The site posed a problem of mixed chemistry: a binder had to cover nonpolar side chains on helices and strands while accommodating the charged and polar groups of the neighboring loops. The target was a DUF370 domain-containing protein from Natranaerobius, possibly a single domain of it, and the binder was a 122-residue nanobody. Nothing was measured; all structures and outcomes were computational predictions. Residues are numbered sequentially along each chain, not by an antibody scheme.

Target sequence: MFVHIGDNIVLPIKEIVGIFDISVLEDKATRDFLKISEEEGFVKNNKYDNRERSFVLTGQNIYFSPITSVTLKKRIEKIYNQQDGDLFEQEEEDEIDNT

Starting nanobody: QVQLQESGGGLVQAGGSLRLSCAASGRNFRTIIMGWFRQAPGKEREFVAAVWLLGSRTYNADSVKGRFTISRDNAKNTVSLQMNSLKPEDTAVYYCAALVILPGEDKLKSYWGQGTQVTVSS

Computed backbone of the complex, before any changes:
């Protein structure tokens, strides 16, 4: 399963460790660590044009995204729900709510 | 709340070796990066070495490359800094630092140890 994070970047969902709002960079220590990661080539999309709204952390890399962390998390939830929903929605649509 | 504890500092003669250790402890956290910074009197704190704990990639500052090796402990949230061929200019307080995910807060946070003194005599 894959999610599109903007800027023509598609990531395997299973490799995503976390998705964070860009505001975490307000913390100096976090900035210092992420700056080291950028200088070491851990950042894979380094076109910084003030459009960044979130960053996506994987096991090996950091990706900046123009899409908010809330929206990315919703996309991932929707992808899981559509895959499970194809199986469970058919069963749920055929089954009576037992509440 | 993550706590970082350094150990292994001390006094050593030039050309000698020391091994620093740092352990992260706490509840409900995932460590992403751990590393070492140092600060000599009257100087700005500078980066020394780091490891990506989600992978196995390590990084050393140019000033210590070839002399210092950071490694992770397989059994713990612990990293070690092996410092070889020590020079008087390596004299500093060495701080462990970590970038951590707190799943309950959905946030990244950084934590710092209290520091351990390394003194390299001529």
């Amino acid at each position: 399963m894959f999610v599109h994070i903007g800027d023509n970047i598609v990531l395997p969902i299973k490799e995503i460790v976390g998705i964070f709002d860009i505001s975490v960079l307000e913390d100096k220590a976090t900035r210092d660590f992420l700056k080291i990661s950028e200088e070491e080539g851990f950042v894979k999309n380094n076109k910084y044009d003030n459009r960044e709204r979130s960053f996506v952390l994987t096991g090996q890399n950091i990706y900046f995204s123009p899409i908010t962390s809330v929206t990315l998390k919703k996309r991932i939830e929707k992808i899981y729900n559509q895959q499970d929903g194809d199986l469970f929605e058919q069963e749920e649509e055929d089954e009576i709510d037992n509440t | 709340q993550v706590q970082l504890q350094e150990s292994g500092g001390g006094l050593v003669q030039a050309g000698g070796s020391l091994r620093l250790s740092c352990a992260a402890s706490g509840r409900n956290f995932r460590t992403i990066i751990m590393g070492w910074f140092r600060q000599a009197p009257g100087k700005e704190r500078e980066f020394v070495a780091a490891v990506w704990l989600l992978g196995s990639r390590t990084y050393n500052a140019d000033s210590v490359k070839g002399r210092f090796t950071i490694s992770r402990d397989n059994a713990k949230n612990t990293v070690s800094l092996q410092m070889n061929s020590l020079k008087p200019e390596d004299t500093a307080v060495y701080y462990c630092a970590a970038l951590v995910i707190l799943p309950g807060e959905d946030k990244l946070k950084s934590y710092w140890g209290q520091g351990t003194q390394v003194t390299v005599s001529s």

In the starting model, CDR2 lay against the target's Phe42, Leu57 and Gly59, while CDR3 covered its Phe20 and Phe33 and formed a salt bridge to its Lys73. Framework residues met the target helix carrying Ala29, Phe33 and Ile36. Each step was made on, and compared with, the best design so far. Replacements always refer to the binder.

The first step, W52L, replaced a CDR2 tryptophan that rested on the target's Phe42, Leu57 and Ile62. Predicted binding was reduced, and the starting design was kept. Leu52 could not be placed reliably, so no contacts explained the loss, although a broad ring may have mattered here.

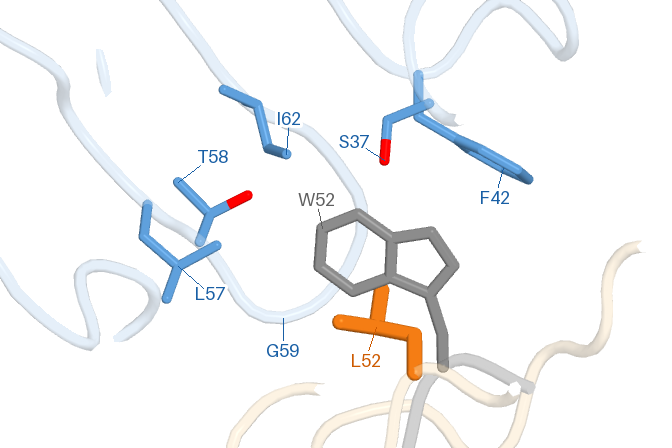
W52L near target Phe42, Leu57 and Ile62, with the old side chain gray, the new one orange and target residues blue. In every panel, a dashed line is a polar contact in that particular model; only those that persist from model to model count as bonds in the text.

G55T added a side chain to a CDR2 glycine that only grazed the target's Gly59. Predicted binding was greatly improved, and this became the best design so far. Thr55 lay against that glycine and hydrogen-bonded to its backbone, while the binder's Tyr59 gained a bond to the backbone of target Gln60. Pairing with exposed main chain probably secured CDR2, outweighing the lost contact between binder Phe47 and target Ile36.

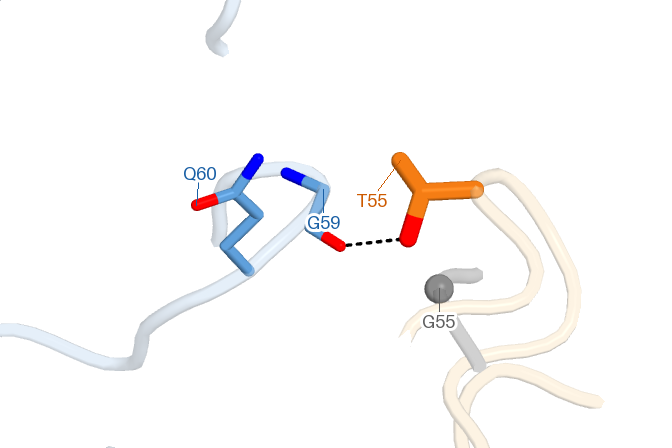
G55T beside target Gly59 and Gln60.

Y59M exchanged that CDR2 tyrosine, which now touched the target's Phe42 as well as bonding to Gln60. The replacement was predicted to be severely damaging and was discarded. Methionine kept the Phe42 contact without the hydrogen bond, and the binder's Arg45 and Trp112 lost touch with target Ile36 and Asp32. These changes did not clearly account for so large an effect.

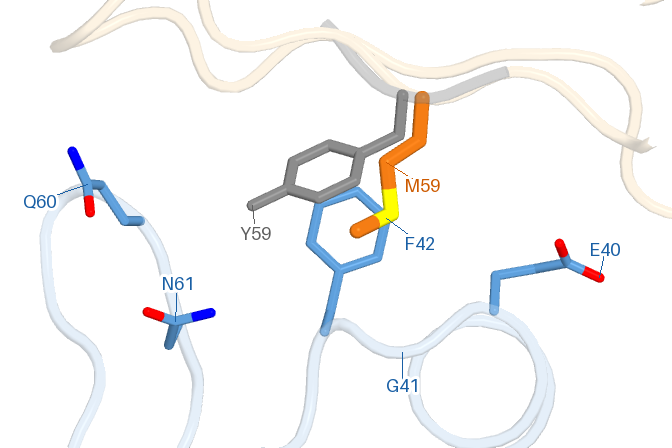
Y59M with target Phe42, Gln60 and Asn61.

S110A altered a CDR3 serine that sat against the target's Ala29, Thr30 and Phe33 and bonded to Thr30 through its backbone. Predicted binding improved, and the replacement was carried forward. Ala110 retained that bond and the contacts with Thr30 and Phe33, and the adjacent binder Lys109 gained a salt bridge to target Asp27. A methyl group probably suited the aromatic neighbor better than a hydroxyl, which is costly to bury.

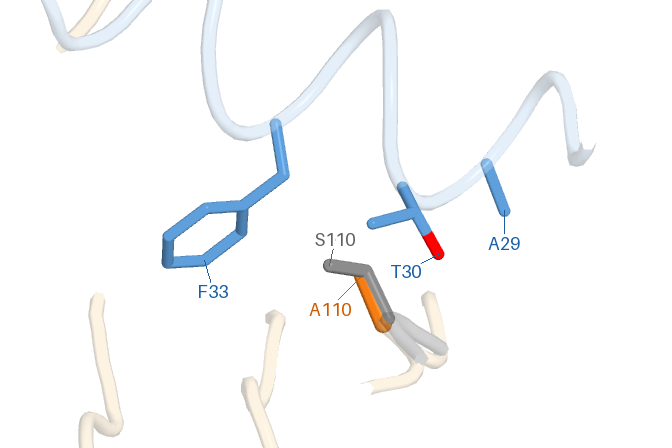
S110A next to target Ala29, Thr30 and Phe33.

In CDR1, I32E put an acid in place of an isoleucine touching the target's Leu57. This reduced predicted binding and was not kept. Glu32 still met Leu57, but a leucine offers a carboxylate nothing in return for the water it sheds, which was the likely penalty.

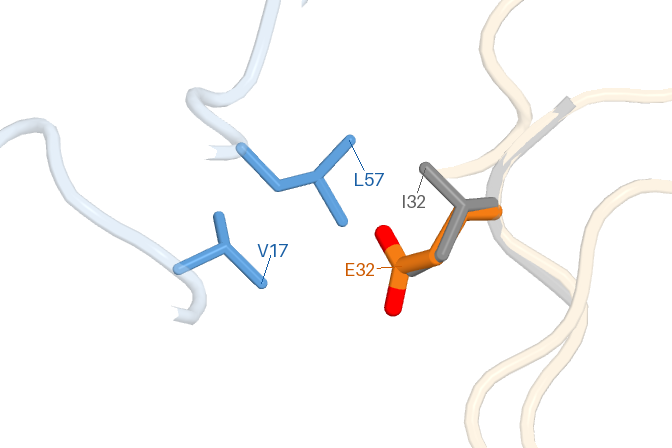
I32E with target Val17 and Leu57.

W52R returned to the CDR2 tryptophan, which by then spanned the target's Phe42, Leu57 and Gly59 through Ile62. Predicted binding was sharply reduced, so tryptophan stayed. Arg52 reached only Gln60, bonding to its backbone, while the backbone-directed bonds from binder Thr55 and Tyr59 and the Lys109 salt bridge disappeared. A flexible, charged chain apparently could not supply the flat nonpolar surface that supported the loop.

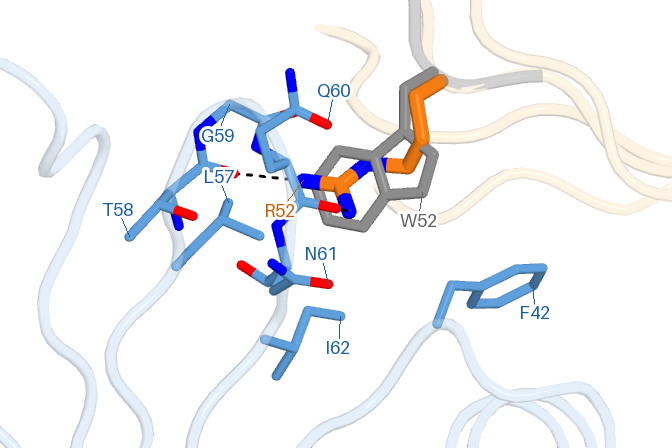
W52R among target Phe42, Leu57, Gln60 and Ile62.

I32A+W52F shrank two side chains, the isoleucine on target Leu57 and the tryptophan spanning Phe42 to Ile62. The pair was predicted to be advantageous and, added to G55T+S110A, gave the new best design so far. Ala32 scarcely reached Leu57, and Phe52 covered target Phe42, Gly59, Gln60 and Asn61. The binder's Ile33 and Ala50 picked up target Ile62 and Phe42, respectively, and its Tyr59 bonded to Asn61. Smaller side chains may have let the surfaces settle closer, but neither replacement could be credited alone.

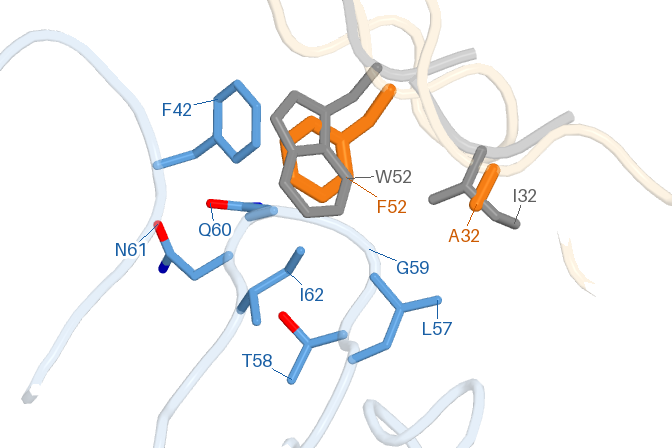
W52F+I32A with target Phe42, Leu57, Asn61 and Ile62.

A110Y enlarged the CDR3 alanine that lay against the target's Thr30 and Phe33. A large reduction in predicted binding followed, and alanine was retained. Tyr110 also reached Ala29 but lost the backbone bond to Thr30, and the binder's Ala97 and Arg45 parted from target Phe33 and Ile36. The ring probably wedged the binder away from the helix.

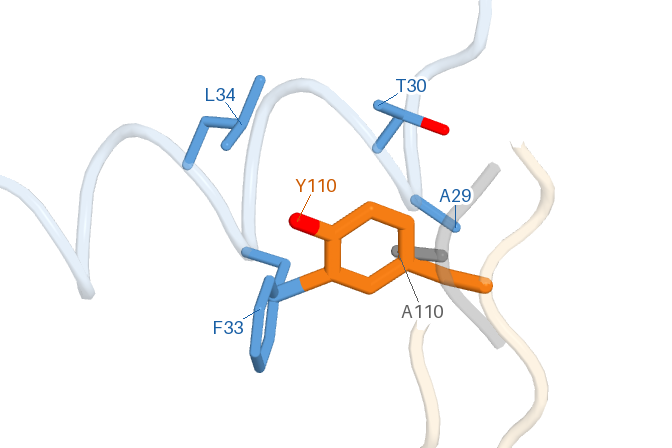
A110Y against target Ala29, Thr30, Phe33 and Leu34.

R57S shortened a CDR2 arginine that hydrogen-bonded to the target's Gln60. Predicted binding was essentially unchanged, and the replacement was not adopted. Ser57 only brushed target Gly59 and Gln60, and the bond from binder Tyr59 to Asn61 also lapsed. Both bonds seemed dispensable, perhaps because water could substitute for them.

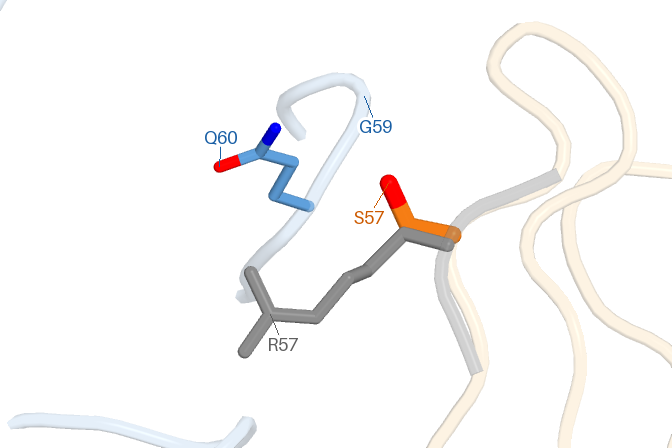
R57S near target Gly59 and Gln60.

K107E reversed the charge of a CDR3 lysine in marginal contact with the target's Phe20. It was predicted to be tolerated but brought no gain and was set aside. Glu107 was equally peripheral, suggesting that neither charge had a partner on the target.

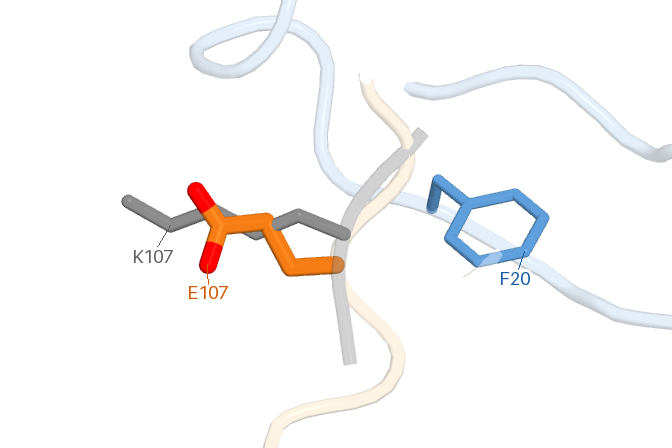
K107E beside target Phe20.

I33F introduced a ring at a CDR1 isoleucine nestled among the target's Phe33, Phe42 and Ile62. This was predicted to be damaging and was dropped. The new ring met both target phenylalanines but not Ile62, and the binder's Ala50 lost Phe42. A branched aliphatic chain probably fitted this space better.

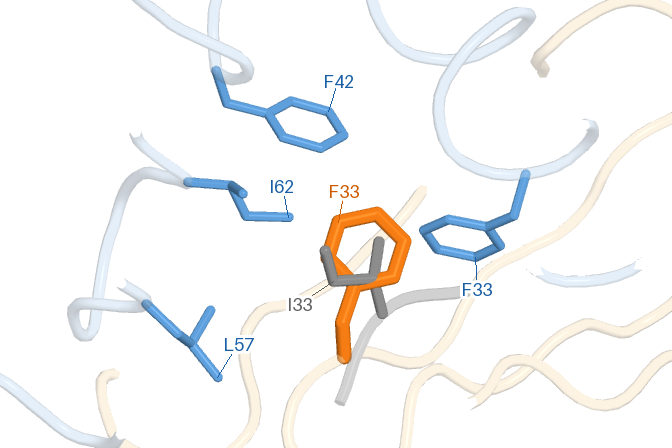
I33F among target Phe33, Phe42, Leu57 and Ile62.

Y59V+L99M replaced the tyrosine engaging target Phe42, Gln60 and Asn61, together with a CDR3 leucine on target Phe33. Predicted binding stayed about level, and neither was kept. Val59 touched Gly41 and Phe42 without hydrogen bonding, Met99 extended to Thr30 and Leu34, and the binder's Phe47 and Ala61 reached target Ile36 and Glu40. Added contacts may have offset the lost bonds, although the two effects could not be separated.

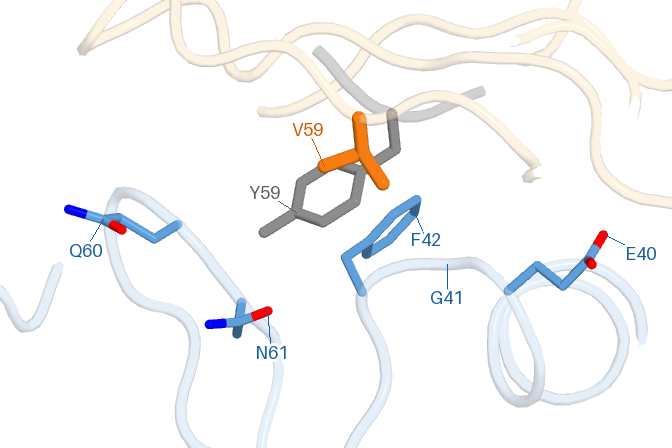
Y59V with target Gly41, Phe42, Gln60 and Asn61.

R57S+K107E combined the replacements of the arginine bonded to target Gln60 and the lysine skirting target Phe20. Together they left predicted binding unchanged, and the best design so far stood. Both new residues made only glancing contact, suggesting that the interface depended little on these positive charges.

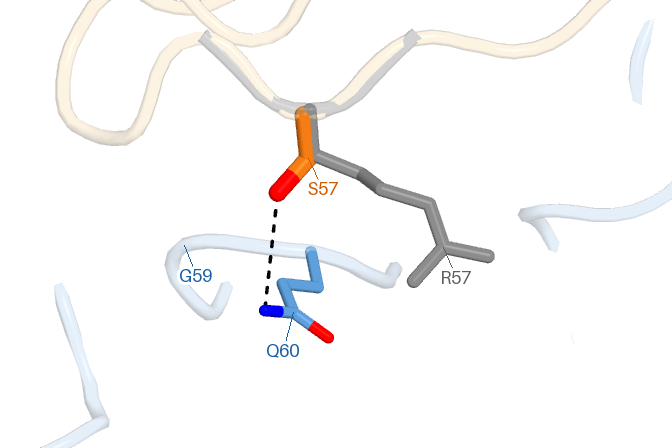
R57S near target Gly59 and Gln60.

P103L changed a CDR3 proline that had no persistent contact with the target. The replacement was predicted to be neutral and was not retained. Leucine also stayed clear of the target, and the loop apparently did not need proline's rigidity.

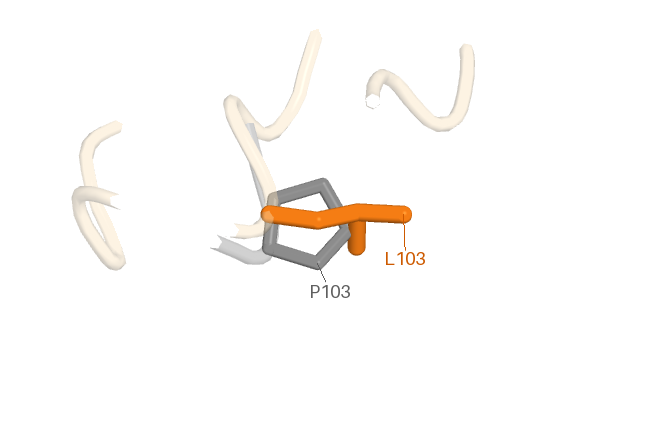
P103L, with no target residue close enough to be drawn.

R57K+L108P altered the arginine bonded to target Gln60 and a CDR3 leucine resting on target Phe20. The combination was predicted to be tolerated, without an advantage that would carry it forward. Lys57 touched Gln60 without bonding, while Pro108 met target Phe20, Val24 and Phe55. Proline presumably preserved the nonpolar cover, but wider contact did not mean stronger predicted binding.

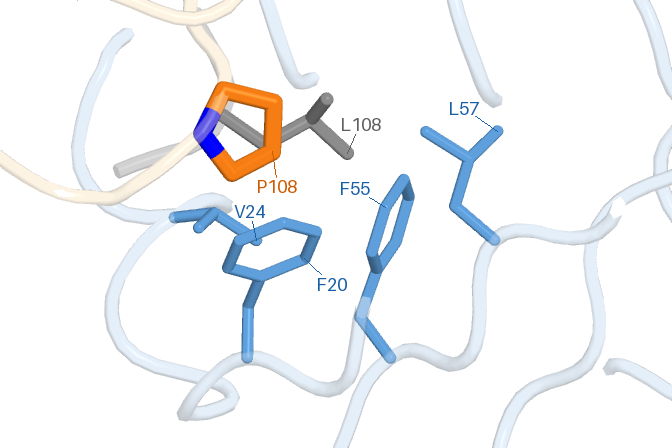
L108P with target Phe20, Val24, Phe55 and Leu57.

F52Q+Y59L removed two CDR2 rings, both of which contacted the target's Phe42, Gln60 and Asn61. Predicted binding was greatly reduced, and both rings were kept. Gln52 bonded to the Gln60 backbone but lost Asn61, and Leu59 touched only Phe42. Loss of the ring at binder position 52 would agree with the leucine and arginine results there, but the tyrosine replacement may also have contributed.

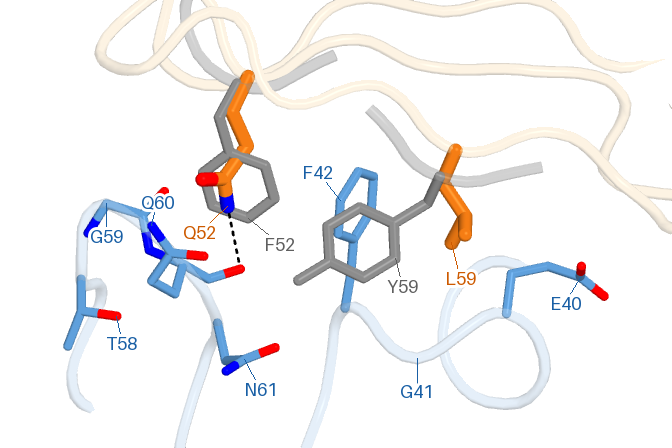
F52Q+Y59L with target Phe42, Gly59, Gln60 and Asn61.

F52Y added a hydroxyl to the phenylalanine covering target Phe42 and Gly59 through Asn61. The change reduced predicted binding and was rejected. Tyr52 kept those contacts and bonded to the backbones of Phe42 and Ile62, so the contacts alone did not explain the result. Burying the hydroxyl may have cost more than its bonds returned.

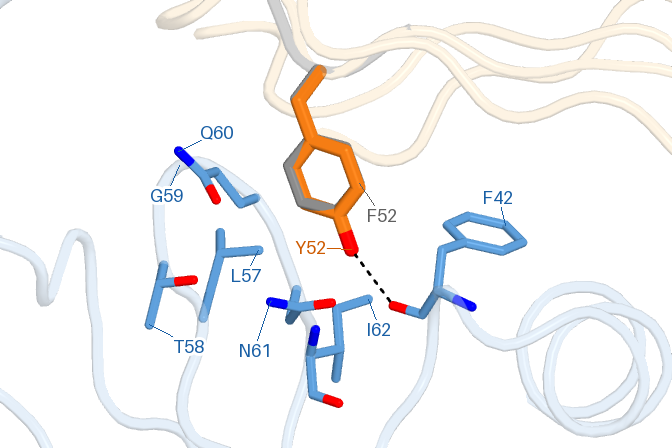
F52Y with target Phe42, Gln60 and Ile62, the old binder overlaid on the new pose.

Y59N placed a small amide where tyrosine touched target Phe42 and bonded to Gln60 and Asn61. Predicted binding showed no clear change, and tyrosine remained. Asn59 kept only the Phe42 contact, while the binder's Phe47 and Ala61 gained target Ile36 and Glu40. The tyrosine's bonds thus appeared nonessential, leaving the methionine result in the earlier background unexplained.

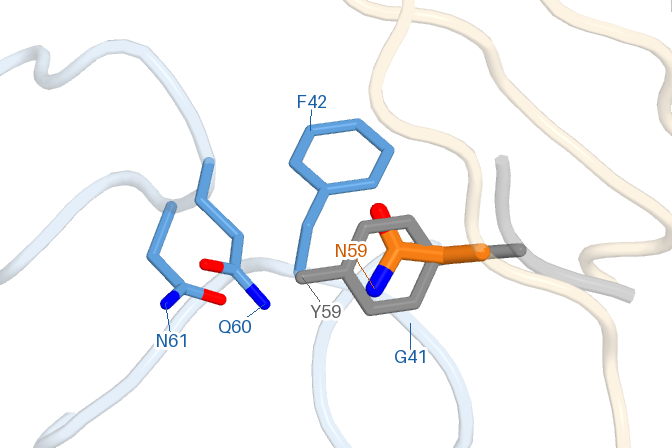
Y59N beside target Phe42, Gln60 and Asn61.

Y59R substituted a long cation for the same tyrosine and its contacts with target Phe42, Gln60 and Asn61. This too was predicted to be tolerated and was not adopted. Arg59 preserved the Phe42 contact and the Asn61 bond, and binder Arg57 gained a salt bridge to target Glu15. The position evidently had room for varied chemistry.

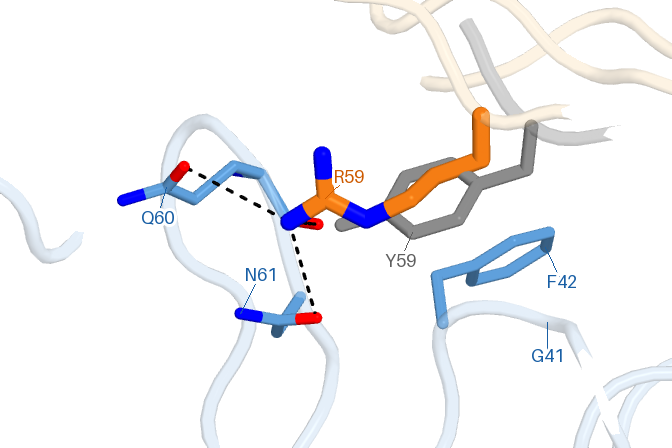
Y59R beside target Phe42, Gln60 and Asn61.

The best design overall carried I32A+W52F+G55T+S110A. Its predicted binding was greatly improved over the start, and its interface was modelled with confidence.

Final nanobody: QVQLQESGGGLVQAGGSLRLSCAASGRNFRTAIMGWFRQAPGKEREFVAAVFLLTSRTYNADSVKGRFTISRDNAKNTVSLQMNSLKPEDTAVYYCAALVILPGEDKLKAYWGQGTQVTVSS

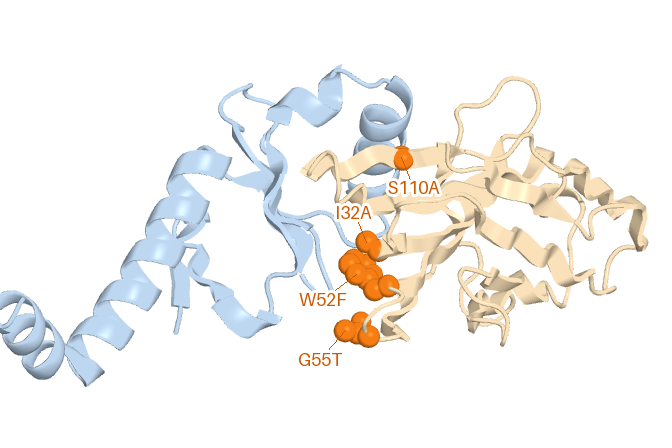
The final complex, with the target pale blue, the binder pale orange and side chains differing from the start as orange spheres.

The predictions favored a binder that covered the target's Phe33 and Phe42 closely and paired with the backbone at its Gly59. In CDR2, this meant threonine at binder position 55 and an aromatic ring at 52, where phenylalanine was preferred to tyrosine. In CDR1, isoleucine suited position 33, and a nonpolar residue suited 32. Alanine at 110 fitted against the target helix, supported by Phe37, Leu99 and Trp112, while the binder's Ile101 and Leu108 covered target Phe20 and its Asp106 and Lys109 formed salt bridges to Lys73 and Asp27. Binder positions 57, 103 and 107 were permissive, and 59 accepted asparagine or arginine, although methionine there was predicted to be damaging. The predictions disfavored an acid at 32, nonaromatic or charged side chains at 52, and bulky rings at 33 or 110, and extra hydrogen bonds did not by themselves improve predicted binding.